Binder design against a bacterial glyoxalase-like domain protein

The site on this bacterial glyoxalase-like domain protein is mostly strand surface, where acidic and basic side chains sit close together among valines and tyrosines. A binder has to accommodate both charges while finding nonpolar contact between them. All structures and binding effects here are computational predictions, with no experimental measurements behind them.

Target sequence: MTDGPTFRSNREVAIHVPDLERAEAFYVGVLACRVVSRSPDQLDLDTGQLRLYVNRDPGAPLGYIPSFDVADYAAARAHLERAGCETVPVEGHPGLVYFRDPYGFVFDIVERK

Starting 63-residue minibinder: EEERIFREIEERYGGDFGRYARSESGRAYARRYAEERRAEFVSEEALLDHVERYLARYSAAAR

Predicted starting complex, target first:
């Protein structure tokens, strides 16, 4: 049994792209993903088994960002920081961060009770 | 406005973002949320689900 918080993978993945029109042309036009919502800043796509959030971000790409459910965000964040995970700011959401694993891959945690 | 909403969720909805989102007040907030962001949702349920997730994430950041 672990002595820290539990992290459970979920079905949510994010990517960051500079241009939603081109992203839509690919994910909807080529891959035929279903649009759940659309705004100037985000496409929310149902891809079958995964929910893909395509976020407009002029910054460098961050890869595919998987997400883990945690019971308590603050406890989970503290656990990750003690383990040495770096934080990555979330565009447009001050105070929220992504994390880097030991190989530099970016991931998210989401509080679910 | 979100700070007032978080207090209401805690006090009146027991911290349940889903119950709040589907209340009369929550639905009104969700419509404003969509209008302000010029967001189009495939259904009202998609909008309410999105708002539930948004509020939960923003609340966690405030702590």
């Amino acid at each position: 049994m672990t002595d820290g918080p539990t992290f459970r993978s979920n079905r949510e993945v994010a990517i960051h792209v500079p241009d939603l029109e081109r992203a839509e042309a690919f994910y909807v036009g080529v891959l035929a993903c279903r649009v759940v919502s659309r705004s100037p800043d985000q496409l929310d796509l149902d891809t079958g088994q995964l929910r893909l959030y395509v976020n407009r971000d002029p910054g460098a790409p961050l890869g595919y960002i998987p997400s883990f459910d945690v019971a308590d965000y603050a406890a989970a964040r503290a656990h990750l920081e003690r383990a040495g995970c770096e934080t990555v700011p979330v565009e447009g959401h001050p105070g929220l961060v992504y994390f880097r694993d030991p190989y530099g891959f970016v991931f998210d945690i989401v509080e679910r009770k | 406005e979100e700070e007032r909403i978080f207090r209401e969720i805690e006090e009146r909805y027991g911290g349940d973002f889903g119950r709040y989102a589907r209340s009369e007040s929550g639905r009104a907030y969700a419509r404003r949320y969509a209008e302000e962001r010029r967001a189009e949702f495939v259904s009202e349920e998609a909008l309410l689900d999105h708002v539930e997730r948004y509020l939960a994430r923003y609340s966690a950041a405030a702590r």

The binder starts with a loop, residues 38 to 42, running along target V36 to P40, while its fourth helix and tail reach target D44, Y53, Y73, L96, D108 and E111. Every edit is to the binder, and each variant is compared with the working design, the best so far.

1. With R38F and A39E, the variant ranks worse. These loop residues originally rest against target P40 and S39, respectively, and the edited binder has no reliable placement. Either the aromatic ring or the new acid could be responsible.

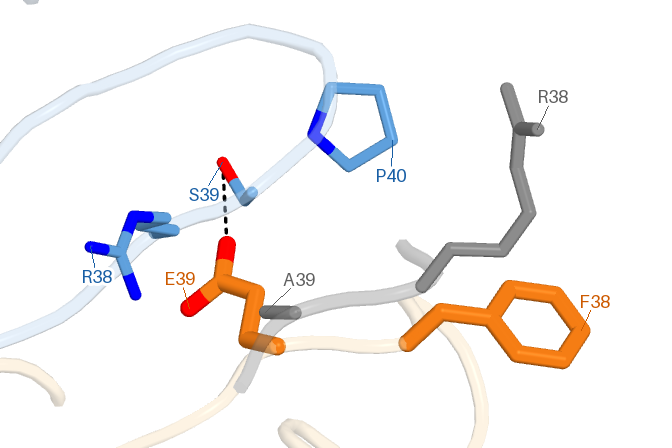
R38F and A39E near target R38, S39 and P40, with old side chains gray, new ones orange and target residues blue. Each close-up shows one of several predicted models, with close polar atoms joined by dashes; the text goes by what most predictions agree on, which may be fewer bonds.

2. A46G, R53V and R63E lower computed binding, and the docking becomes uncertain. Binder A46 only grazes target V36, but R53 pairs with target D44 and hydrogen-bonds to target Y53, while R63 pairs with target E111. Neither valine nor glutamate can replace those positive charges, a plausible cause.

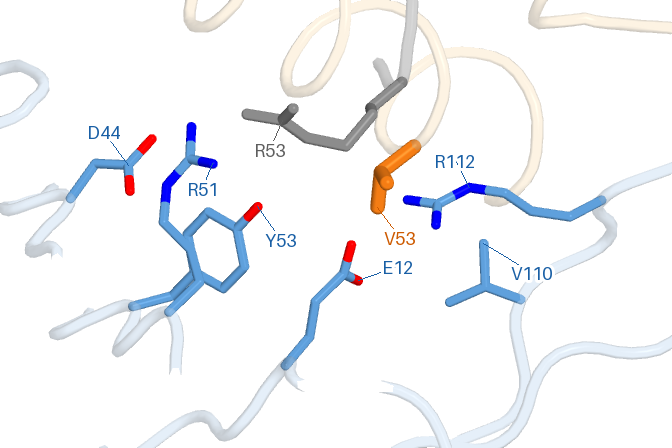
R53V with target E12, D44, R51 and Y53.

3. V42E and Y58A strengthen the modelled interaction and enter the working design. Binder E42 keeps valine's packing and backbone hydrogen bond with target V36 and adds a salt bridge to target R34. That bridge is the likelier explanation, since helix position 58 makes no lasting target contact before or after, but the edits are not tested separately.

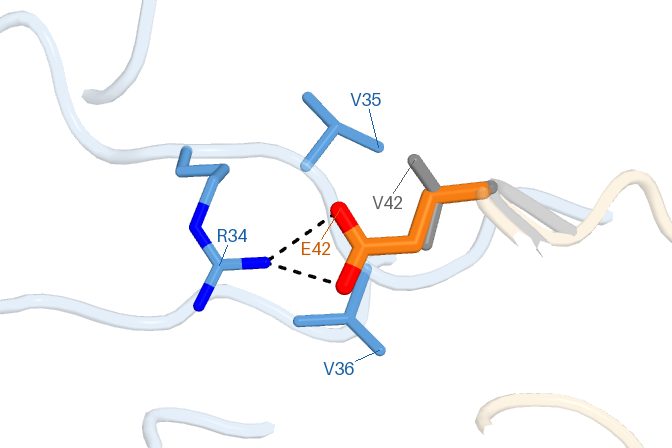
V42E beside target R34, V35 and V36.

4. The variant carrying E42R, A46L and R57E ranks far worse. No dependable complex emerges. Binder E42 had paired with target R34, and binder R57 with target D108 while touching L96, so both reversals would set like charges together. Leucine also adds bulk near target V36.

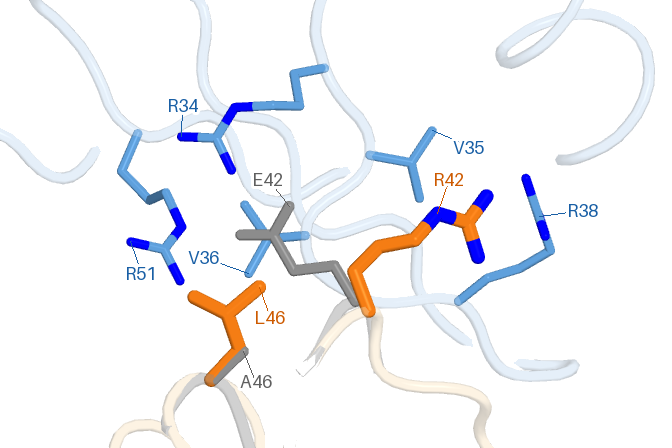
E42R and A46L overlaid on the earlier pose, near target R34, V36 and R51.

5. Computed binding drops sharply with F41W, R57I and A60G, leaving the binder's position unresolved. Isoleucine cannot keep the bridge to target D108, and glycine removes the methyl group lying against target Y73 and E111 and may loosen the helix. Tryptophan enlarges the ring that meets target S37. Any of these could contribute.

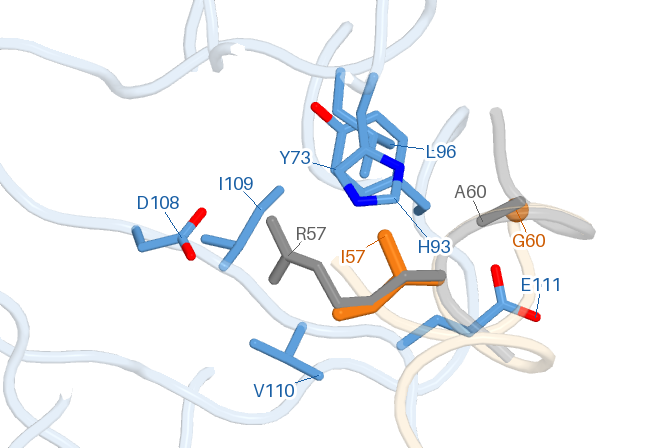
R57I and A60G overlaid on the earlier pose, with target Y73, L96, D108 and E111.

6. R38G, A46D and H50S make the modelled interaction much weaker, with no clear binding arrangement. Binder R38 had packed against target P40, whereas A46 only brushed target V36, and H50 target Q42 and D44. Such modest contacts do not readily explain so large a loss.

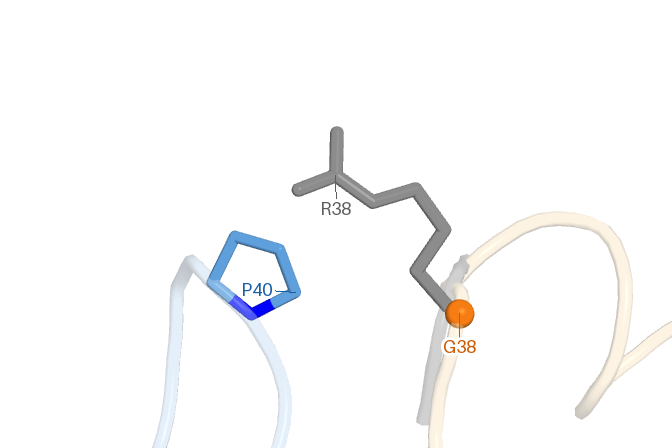
R38G overlaid on the earlier pose, beside target P40.

7. F41K with A46G ranks far worse. The prediction settles on no placement. Lysine substitutes a flexible, charged chain for the ring against target S37, and glycine near target V36 may destabilize the binder's fourth helix. Their shares of the loss are unknown.

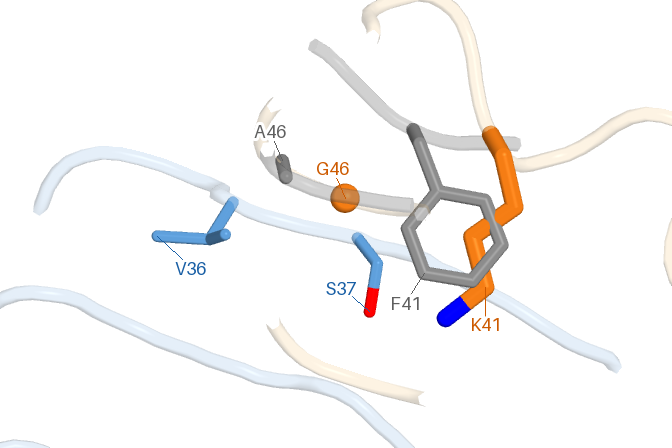
F41K and A46G overlaid on the earlier pose, near target V36 and S37.

8. After A46M, H50N and R53H, computed binding falls steeply and the docking is unreliable. In the working design, binder R53 bridges to target E12 and hydrogen-bonds to target Y53, despite the nearby positive charges of target R51 and R112. Histidine, shorter and mostly neutral, probably cannot do the same. The other edits alter only glancing contacts.

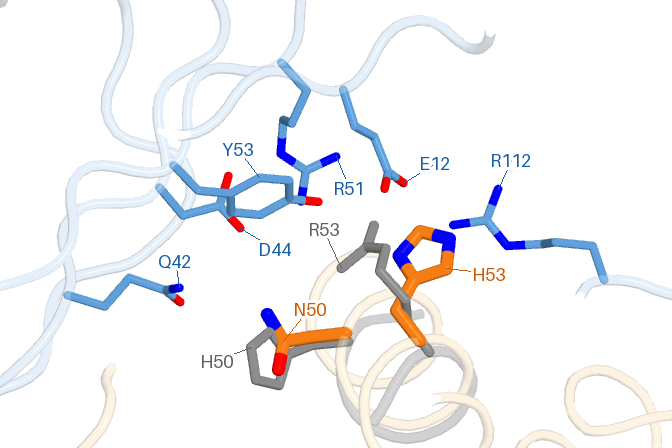
R53H and H50N among target E12, Q42, D44, R51 and Y53.

9. E40P and A56D give a much weaker modelled interaction, without a credible complex. Binder E40 had held target R38 through both a salt bridge and a backbone hydrogen bond. Proline lacks the charge and the backbone NH, and it constrains the loop. Aspartate at 56 may also repel target E111, which alanine just reached.

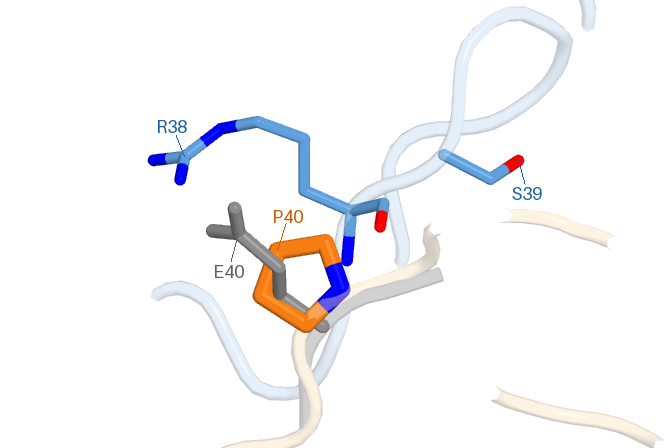
E40P overlaid on the earlier pose, beside target R38 and S39.

10. R38E and A60Y raise computed binding, and both are carried forward. Binder Y60 retains alanine's contacts with target Y73 and E111, extends to L96 and hydrogen-bonds to the E111 backbone. Binder E38 still lies against target P40. Elsewhere, binder R53 gains packing on target Y53, and binder Y54 leaves target H93. Tyrosine's broad ring and polar tip offer the more evident explanation, though its effect is not isolated.

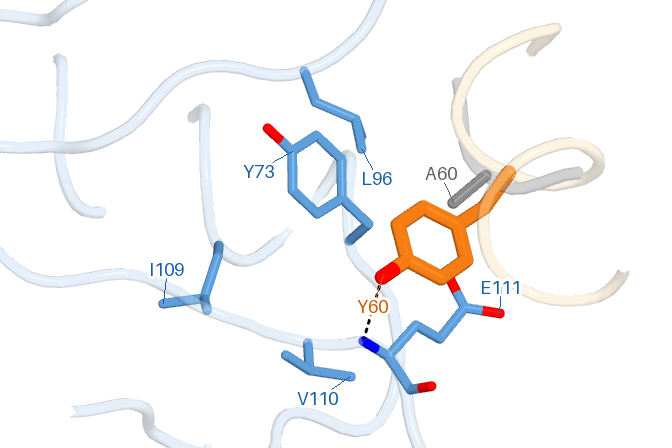
A60Y among target Y73, L96, V110 and E111.

11. With E42G and R57K, the variant ranks far worse and cannot be placed reliably. Glycine gives up the bridge to target R34 and side-chain packing on V36, and makes the loop more flexible. Binder R57 only skims target V110 in the working design, so the contacts point more toward position 42.

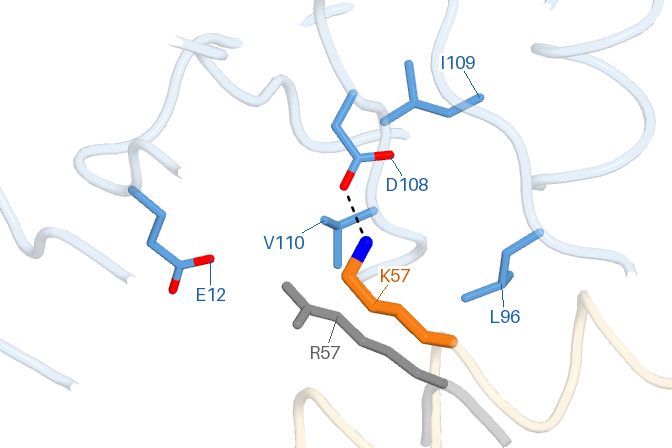
R57K near target L96, D108 and V110.

12. A39V and A46V weaken the modelled interaction greatly, and the complex is poorly defined. Both alanines touch the target lightly, A39 at R38 and S39, and A46 at V36. The contacts leave the loss unexplained, although branched valine may fit poorly and favors helices less than alanine does.

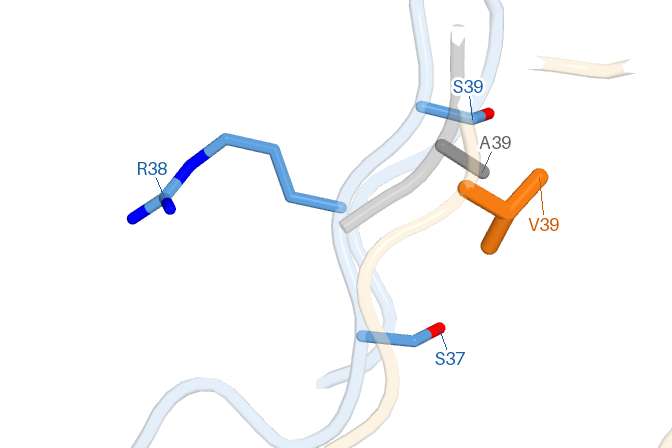
A39V beside target S37, R38 and S39.

13. Computed binding goes down with E38G, H50E and Y60A. Alanine at 60 still meets target Y73 and E111 but loses L96 and the hydrogen bond, consistent with a useful role for tyrosine. However, binder E50 also brings a like charge near target D44, G38 only grazes target P40 and its neighbors, and binder E40 loses its bridge to target R38.

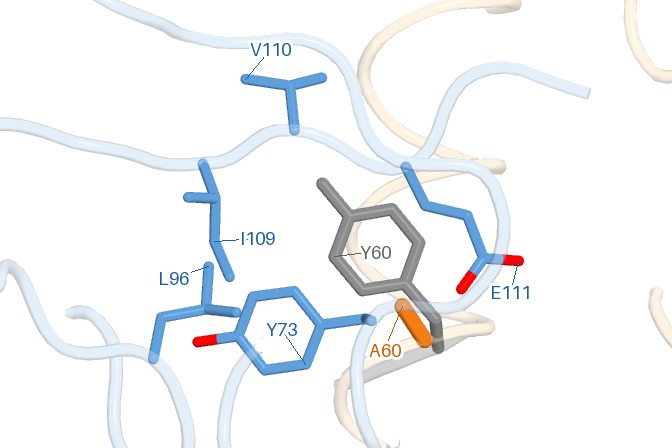
Y60A among target Y73, L96, V110 and E111.

14. E42S and A61E rank far worse. Serine keeps the backbone pairing and packing with target V36 and adds a hydrogen bond to its backbone, but loses the bridge to target R34. Binder E61 adds target H93 to alanine's contacts with G95 and L96, while binder Y60 and R63 lose their polar links to target E111. The new contacts apparently fail to offset losses in both regions.

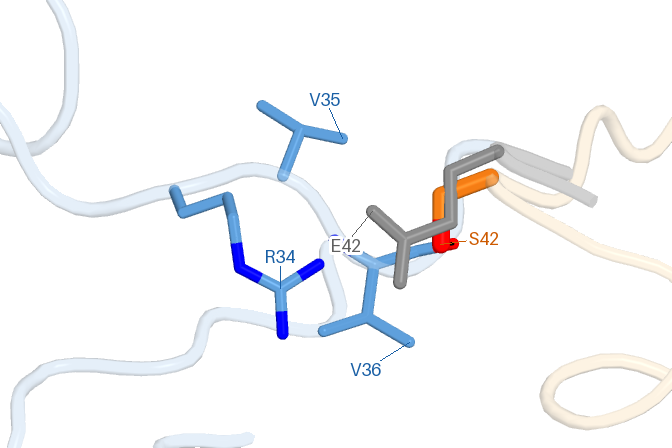
E42S beside target R34, V35 and V36.

15. The modelled interaction gets stronger with I9V, E40W and A56S, which all join the working design. Binder W40 gives up the salt bridge to target R38, keeps their backbone hydrogen bond and packs against target V35 and S37. Position 9, in the first helix, stays clear of steady target contact, and S56 just reaches target E111. Tryptophan's coverage of the strand is therefore the likeliest source of the gain.

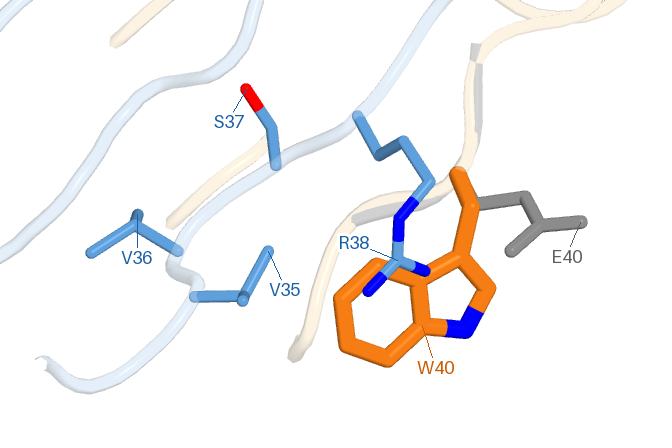
W40, from the edit E40W, with target V35, V36, S37 and R38.

16. F41W and E42D send computed binding far down. Yet binder W41 still meets target S37, D42 keeps the links to target R34 and V36, and binder A39 gains packing on target S39. The contacts do not explain the result; the larger ring or shorter acid may strain the loop.

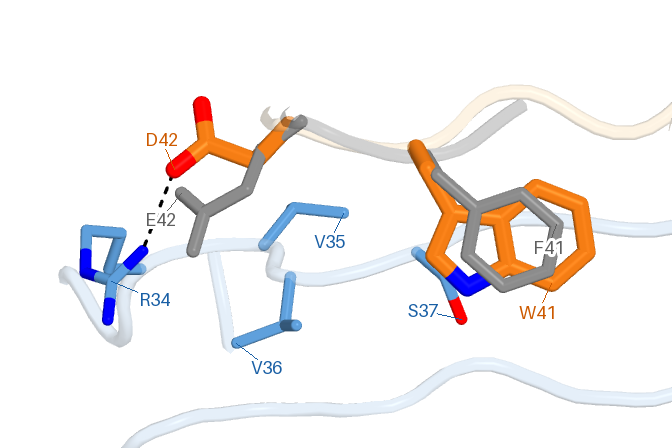
F41W and E42D along target R34, V35, V36 and S37.

The best design is variant 15, which carries I9V, R38E, E40W, V42E, A56S, Y58A and A60Y. It ranks far better than the start, and its interface is predicted with confidence.

Final sequence: EEERIFREVEERYGGDFGRYARSESGRAYARRYAEEREAWFESEEALLDHVERYLSRASYAAR

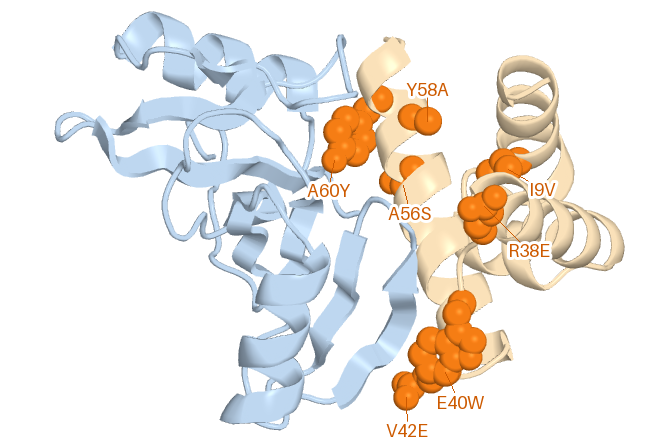
The final complex, with the target pale blue, the binder pale orange and side chains that differ from the start as orange spheres.

The predictions favor a binder loop that pairs its backbone with target V36 and R38. It carries a large aromatic at 40 over target V35 and S37, phenylalanine at 41 against S37, and glutamate at 42 reaching target R34. Along the binder's fourth helix and tail, they favor arginines at 53, 57 and 63 facing target D44, D108 and E111, tyrosine at 60 against target Y73, L96, V110 and E111, and alanine at 61 beside L96.

The predictions disfavor variants that remove those arginines, put glycine or proline in the loop, replace binder F41, E42 or the alanines at 39 and 46, or bring an acid near target D44 or E111. Because every variant combines edits, these preferences are inferences about individual positions.